# Substitutions in a nanobody against a DUF4258 protein

The target is a DUF4258 domain-containing protein from Rhodospirillaceae.

Target sequence: MARRNVPTPIFPAHTKRLHALVSAHDCGFKYTFHALEEMTKADILRNDVEYVLRRATVQKVEQNQFEETWNCVGSDMDERRLEIVVVAYEREIKIKIITAWVRRP

Starting nanobody, numbered sequentially along the chain: QVQLQESGGGLVQPGGSLRLSCIASGRTFSIEEIGWFRQVPGKERTFVSGINFRTSGTYYVNSVKGRFTISRDRAKNTVYLQMNSLKPEDTAVYYCAALVEGATGPYWGQGTQVTVSS

Backbone model:
């Protein structure tokens, strides 16, 4: 019998890089005003974002005319499933939060 | 190195209007977004409105939608917050904030007082 089928994260290399980045002691979190607007609507706190990003999987990677974005999905401490769109600046040890929302089941 | 100077605050009656200005100087080419926050004594600054310089997208907290309008004058390096139908609960110190490429935290202005009272 082959090893059991375990779902592979869509972007496992990006997921590894995300966790390394957000676990750094001095990681800076930068919030766009779009993110603040959306977070207020969904009652998502900055602590929720940081908690989720430490455990999230990267499920989409997109390139637009300005920068590469990662869609990170995970659960907060209240077990809400959040989706958080970020830009990673690995050399600067910074992460920019573009938007966040509560995923529907 | 971005400096922000707010102006336009003052005393106004309920239902009145004010226009706040935020003049940016220094490395203004690096500004990604400019927004407005407000603070009541004893509480944290809260987001009010913002404009993204790349997309021209505008953002508002629900309590000000339809009453406040953020806009930009590129030639003057100025962002405006037009505040209409002002209410006593809009009373606060208003701060301009700039998100700058390469920086984690925003650059802040000094603040301008808005007081809405009959």
């Amino acid at each position: 019998m082959a090893r059991r089928n375990v779902p592979t994260p869509i972007f496992p290399a990006h997921t590894k890089r995300l966790h390394a980045l957000v676990s750094a002691h001095d990681c800076g979190f930068k919030y766009t005003f779009h993110a603040l607007e959306e977070m207020t609507k969904a009652d998502i706190l900055r602590n929720d974002v940081e908690y989720v990003l430490r455990r999230a999987t990267v499920q989409k990677v997109e390139q637009n005319q300005f920068e590469e974005t990662w869609n990170c999905v995970g659960s907060d401490m209240d077990e809400r499933r959040l989706e958080i769109v970020v830009v990673a600046y690995e050399r600067e040890i910074k992460i920019k939060i573009i938007t966040a929302w509560v995923r529907r089941p | 190195q971005v400096q922000l100077q707010e102006s336009g605050g003052g005393l106004v009656q309920p239902g009145g209007s004010l226009r706040l200005s935020c003049i940016a100087s220094g490395r203004t080419f690096s500004i990604e977004e400019i927004g407005w926050f407000r603070q009541v004594p004893g509480k944290e600054r809260t987001f009010v409105s913002g404009i993204n310089f790349r997309t021209s997208g505008t953002y508002y907290v629900n309590s000000v939608k339809g009453r406040f309008t953020i806009s930009r004058d590129r030639a003057k390096n100025t962002v405006y917050l037009q505040m209409n139908s002002l209410k006593p609960e809009d009373t606060a110190v208003y701060y301009c904030a700039a998100l700058v490429e390469g920086a984690t935290g925003p650059y802040w202005g000094q603040g301008t007082q808005v007081t809405v009272s009959s």

All structures and effects on binding here are computed predictions, not measurements.

## Y59K

Introduced into this binder, Y59K is a major setback for predicted binding. In the starting design, our first template, Y59 in CDR2 rests against the target's F33, H34 and E37. Lysine could in principle pair with E37, but the model no longer settles on a bound arrangement, which suggests the broad aromatic ring matters more.

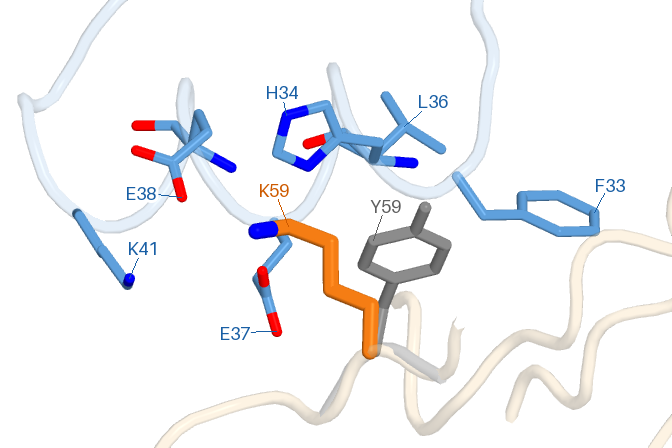
Y59K on the template's pose near target F33, H34 and E37, with the old side chain gray, the new one orange and the target blue. Each close-up shows one of several predicted models, with close polar atoms joined by dashes; the discussion ignores those that don't recur across predictions.

## A103E and T104V

With A103E and T104V in CDR3, binding is expected to increase. Position 103 keeps its backbone hydrogen bond to target K30, while V104 extends threonine's contact with target G28 to K30 and K94. Valine may suit the greasy stems of these lysines, and glutamate their positive tips, though the two effects can't be separated. This becomes the template.

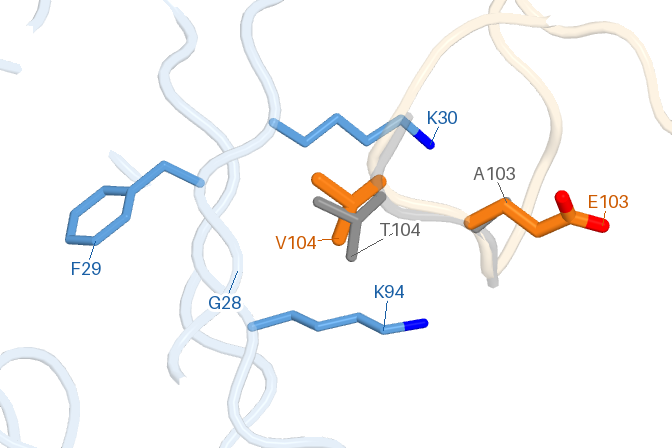
A103E and T104V beside target G28, K30 and K94.

## G102D

G102D on the binder: predicted binding up. This CDR3 position makes a backbone hydrogen bond to target K94 both before and after, so the contacts don't explain the gain. A negative charge near lysine may help, as might a less flexible loop. D102 is carried forward.

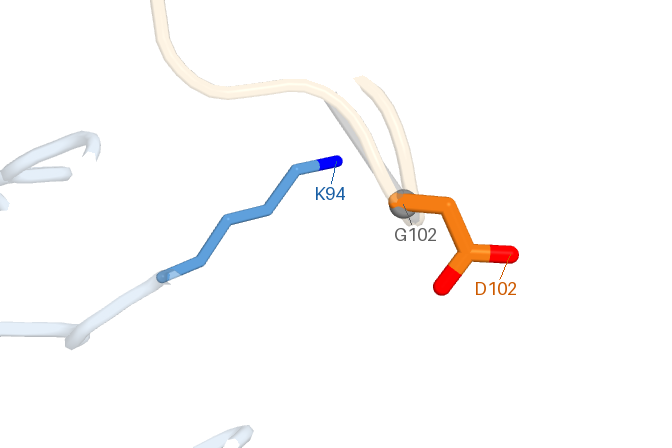
G102D beside target K94.

## I34M

At first pass, I34M seems to hurt predicted binding badly. Either side chain at this CDR1 position only grazes target F33, but contacts shift elsewhere. The binder's L99 gains target K30, while its F47, Y59 and V61 lose target L36, F33 and T40, respectively. Isoleucine may help hold the binding face in shape, and it stays.

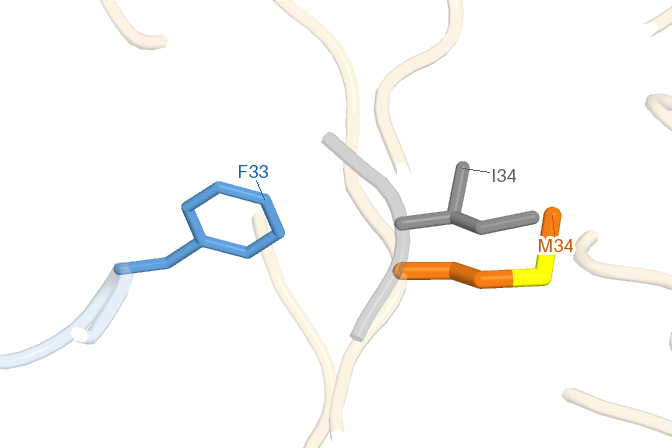
I34M near target F33.

## G35A, G50Q and E103Y

Carrying G35A, G50Q and E103Y, the binder is predicted to interact far more weakly than the template. G35 in CDR1 and G50 in CDR2 lie at the edge of contact with target F33, and E103 hydrogen-bonds through its backbone to target K30. No reliable complex emerges. Crowding around F33 and the lost negative charge are both possible causes.

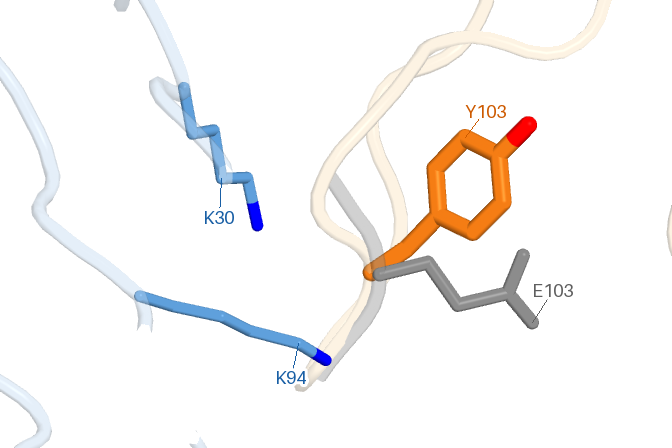
E103Y on the template's pose near target K30 and K94.

## E32Q and A97K

Together, E32Q and A97K are a severe setback for modelled binding, leaving the binder's placement uncertain. Glutamine cannot keep the salt bridge from E32 in CDR1 to target K30. In CDR3, lysine puts a long, charged chain where A97 just brushes target F33. Either could be responsible.

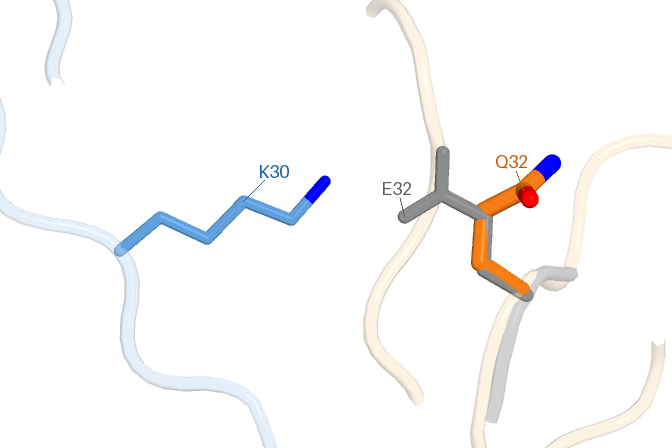
E32Q on the template's pose near target K30.

## F29S, G57A and P106L

Once F29S, G57A and P106L are in place, binding is expected to rise. Binder positions 29 (CDR1) and 57 (CDR2) have no consistent target contact before or after. In CDR3, however, L106 reaches target F33, which proline did not, and L99 picks up target K30.

Meanwhile, the binder's E33 loses target T32, and its R54 loses both a salt bridge to target E67 and an unfavorable closeness to target K96. Leucine against an aromatic ring is a plausible source of the gain, but this candidate doesn't isolate it. All three substitutions join the template.

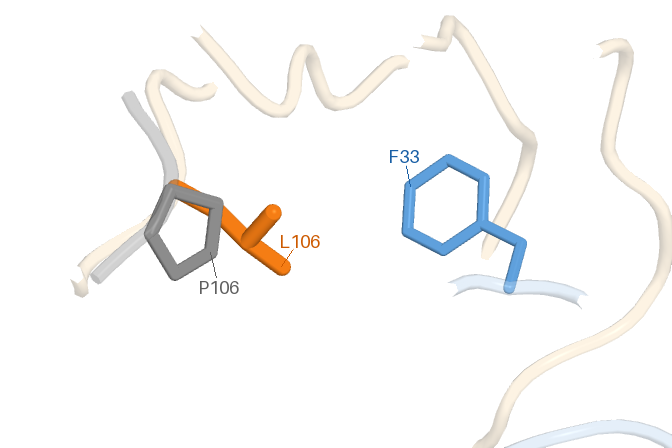
P106L beside target F33.

## R54S, Y59H and A97L

R54S, Y59H and A97L on the binder: predicted binding sharply down, with no dependable docking. Serine is probably too short to replace R54 of CDR2 against target F66. Histidine offers target F33, H34 and E37 a smaller ring than Y59, and leucine adds bulk near F33. The blame can't be divided among them.

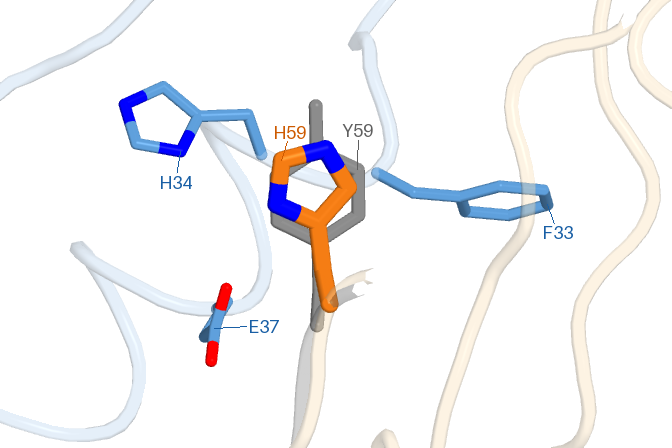
Y59H with target F33, H34 and E37.

## G50L and V104D

On a quick look, G50L with V104D seems very damaging to predicted binding, and the model cannot place the binder with confidence. Leucine may crowd target F33. Aspartate might look like a match for target K30 and K94, but it gives up the nonpolar surface that V104 lays against them and G28.

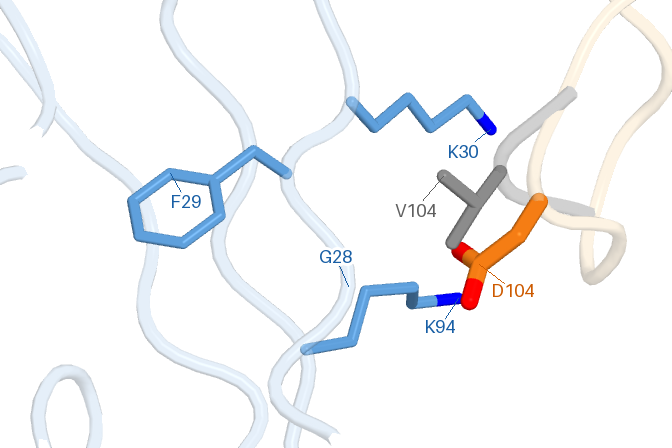
V104D on the template's pose near target G28, K30 and K94.

## L106V

Carrying L106V, the binder forms a weaker predicted interaction than the template. The shorter valine loses steady contact with target F33. The binder's L99 switches from target K30 to F33, and V104 loses K30 too. This single change suggests that leucine's reach matters, both for touching F33 and for arranging the rest of CDR3. L106 stays.

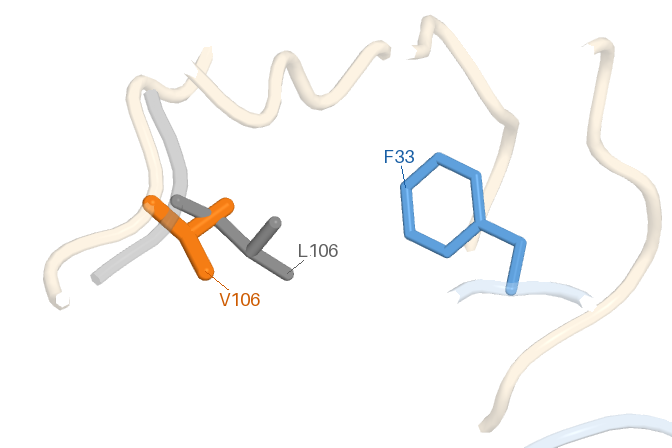
L106V near target F33.

## E32I, G50A and L99T

Introducing E32I, G50A and L99T is a large setback for predicted binding. Target K30 stands to lose both its salt bridge with E32 and its nonpolar contact with L99, while alanine adds a methyl group near target F33. With no well-defined complex to inspect, the cause remains open.

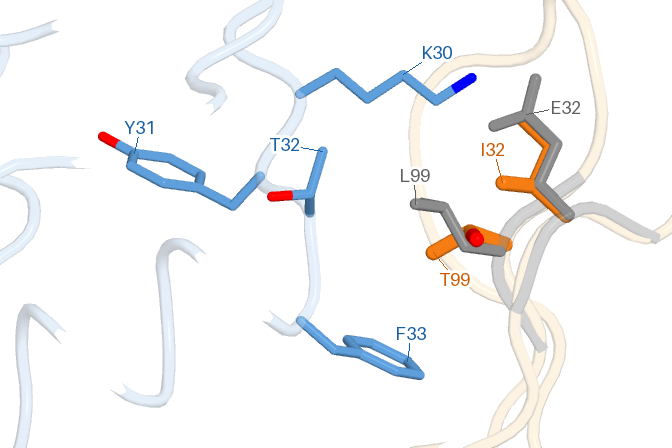
E32I and L99T on the template's pose near target K30, Y31, T32 and F33.

## G35D and V104T

With G35D and V104T, binding is expected to fall steeply, and the binder finds no clear position. Threonine restores a polar group where V104 meets target G28, K30 and K94. Earlier designs docked with T104, so suspicion falls more on the charge placed beside hydrophobic target F33.

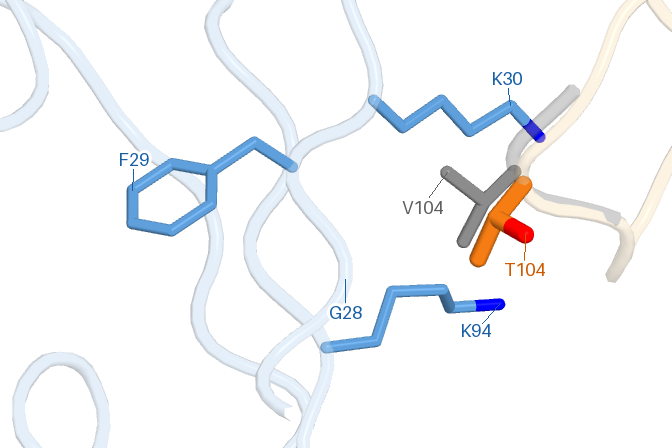
V104T on the template's pose near target G28, K30 and K94.

## G35I

G35I on the binder: predicted binding far down. This change alone is enough to leave the complex unresolved. Glycine hardly contacts target F33, so its value may lie in the room it leaves, which a branched side chain would fill.

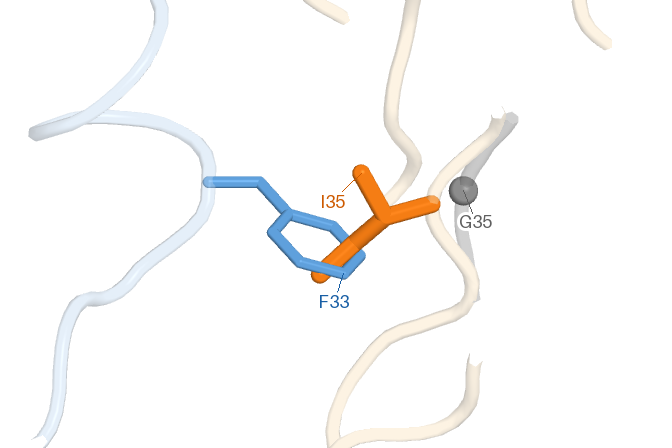
G35I on the template's pose near target F33.

## G35L

A quick pass on G35L suggests heavy damage to predicted binding. Leucine branches farther from the backbone than isoleucine, yet again no convincing complex forms. A hydrophobic residue ought to suit target F33 chemically, so the likely obstacle is space.

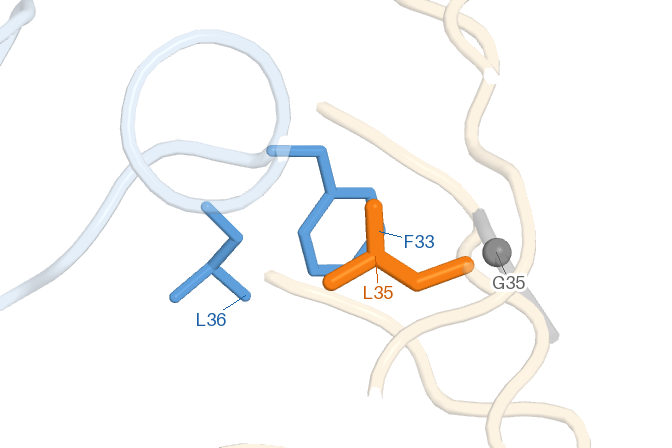
G35L on the template's pose near target F33 and L36.

## I34F, G35D and Y59S

Carrying I34F, G35D and Y59S, the binder is modelled as interacting far more weakly, with no settled orientation. The first two add bulk and charge near target F33, while serine removes the ring that covers target F33, H34 and E37. Each position has already proved sensitive alone, so any could contribute.

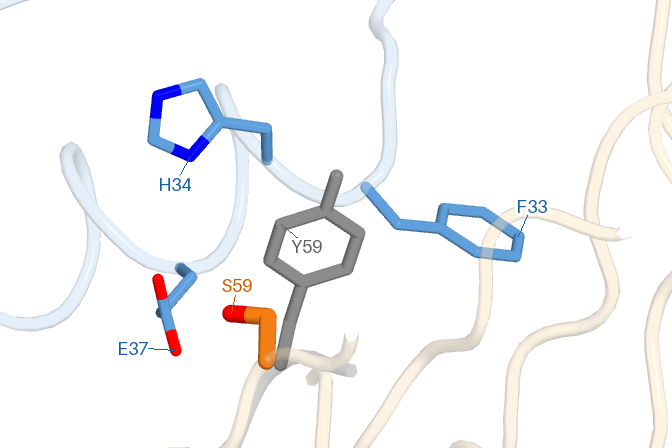
Y59S on the template's pose near target F33, H34 and E37.

## Y59L and L106V

In this binder, Y59L plus L106V is a major setback for computed binding. Both alter side chains that lie against target F33. L106V alone cost less and still docked, whereas this pair yields no trustworthy complex. That suggests leucine cannot stand in for tyrosine's flat ring and hydroxyl.

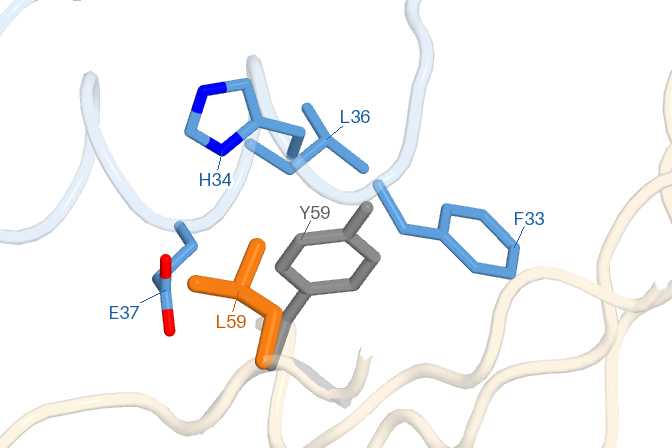
Y59L on the template's pose near target F33, H34, L36 and E37.

## G35S, G50K and L106R

Once G35S, G50K and L106R are combined, binding is expected to drop far below the template's, and the docking becomes unreliable. Two glycines near target F33 gain side chains, and the leucine touching it becomes charged. Crowding and polarity around that ring may both play a part.

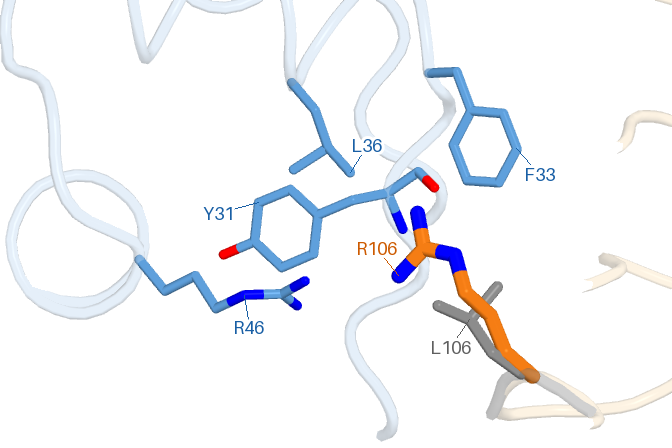
L106R on the template's pose near target Y31, F33, L36 and R46.

## The best design

The best design carries F29S, G57A, G102D, A103E, T104V and P106L. It is predicted to bind far better than the start, with a confidently modelled interface.

Final sequence: QVQLQESGGGLVQPGGSLRLSCIASGRTSSIEEIGWFRQVPGKERTFVSGINFRTSATYYVNSVKGRFTISRDRAKNTVYLQMNSLKPEDTAVYYCAALVEDEVGLYWGQGTQVTVSS

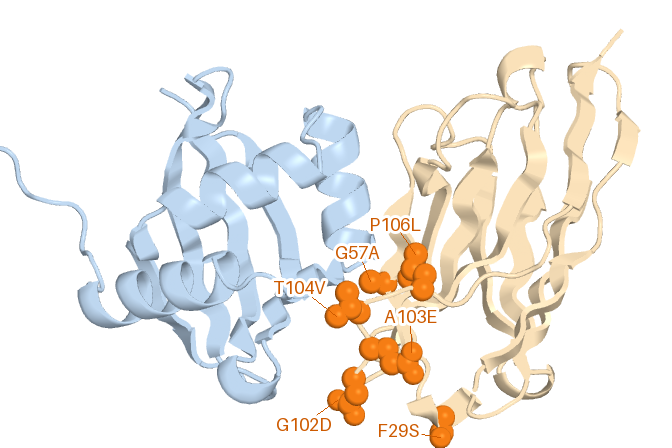
The final complex, with the target pale blue, the binder pale orange and side chains that differ from the start as orange spheres.

## What this target wants

The predictions favor aromatic and nonpolar side chains around the target's helical face, centered on F33. The binder's framework F37 and F47 meet target F33 and L36, its Y59 spans F33, H34 and E37, and its L106 reaches F33 from CDR3. Binder E33 also hydrogen-bonds to the backbone of F33, while V61 and R54 rest on target T40 and F66.

At the target's strands, they favor a mix of acidic and nonpolar residues. Binder E32 forms a salt bridge with K30, V100 and E103 make backbone hydrogen bonds to it, and L99 lies against it. V104 covers target G28, K30 and K94, and aspartate is preferred to glycine at binder position 102.

On the binder, the predictions argue against replacing Y59 or I34, shortening L106, or adding bulk at G35. Keeping G50 and A97 small, E32 acidic and V104 nonpolar also looks prudent, though those positions were only ever changed alongside others.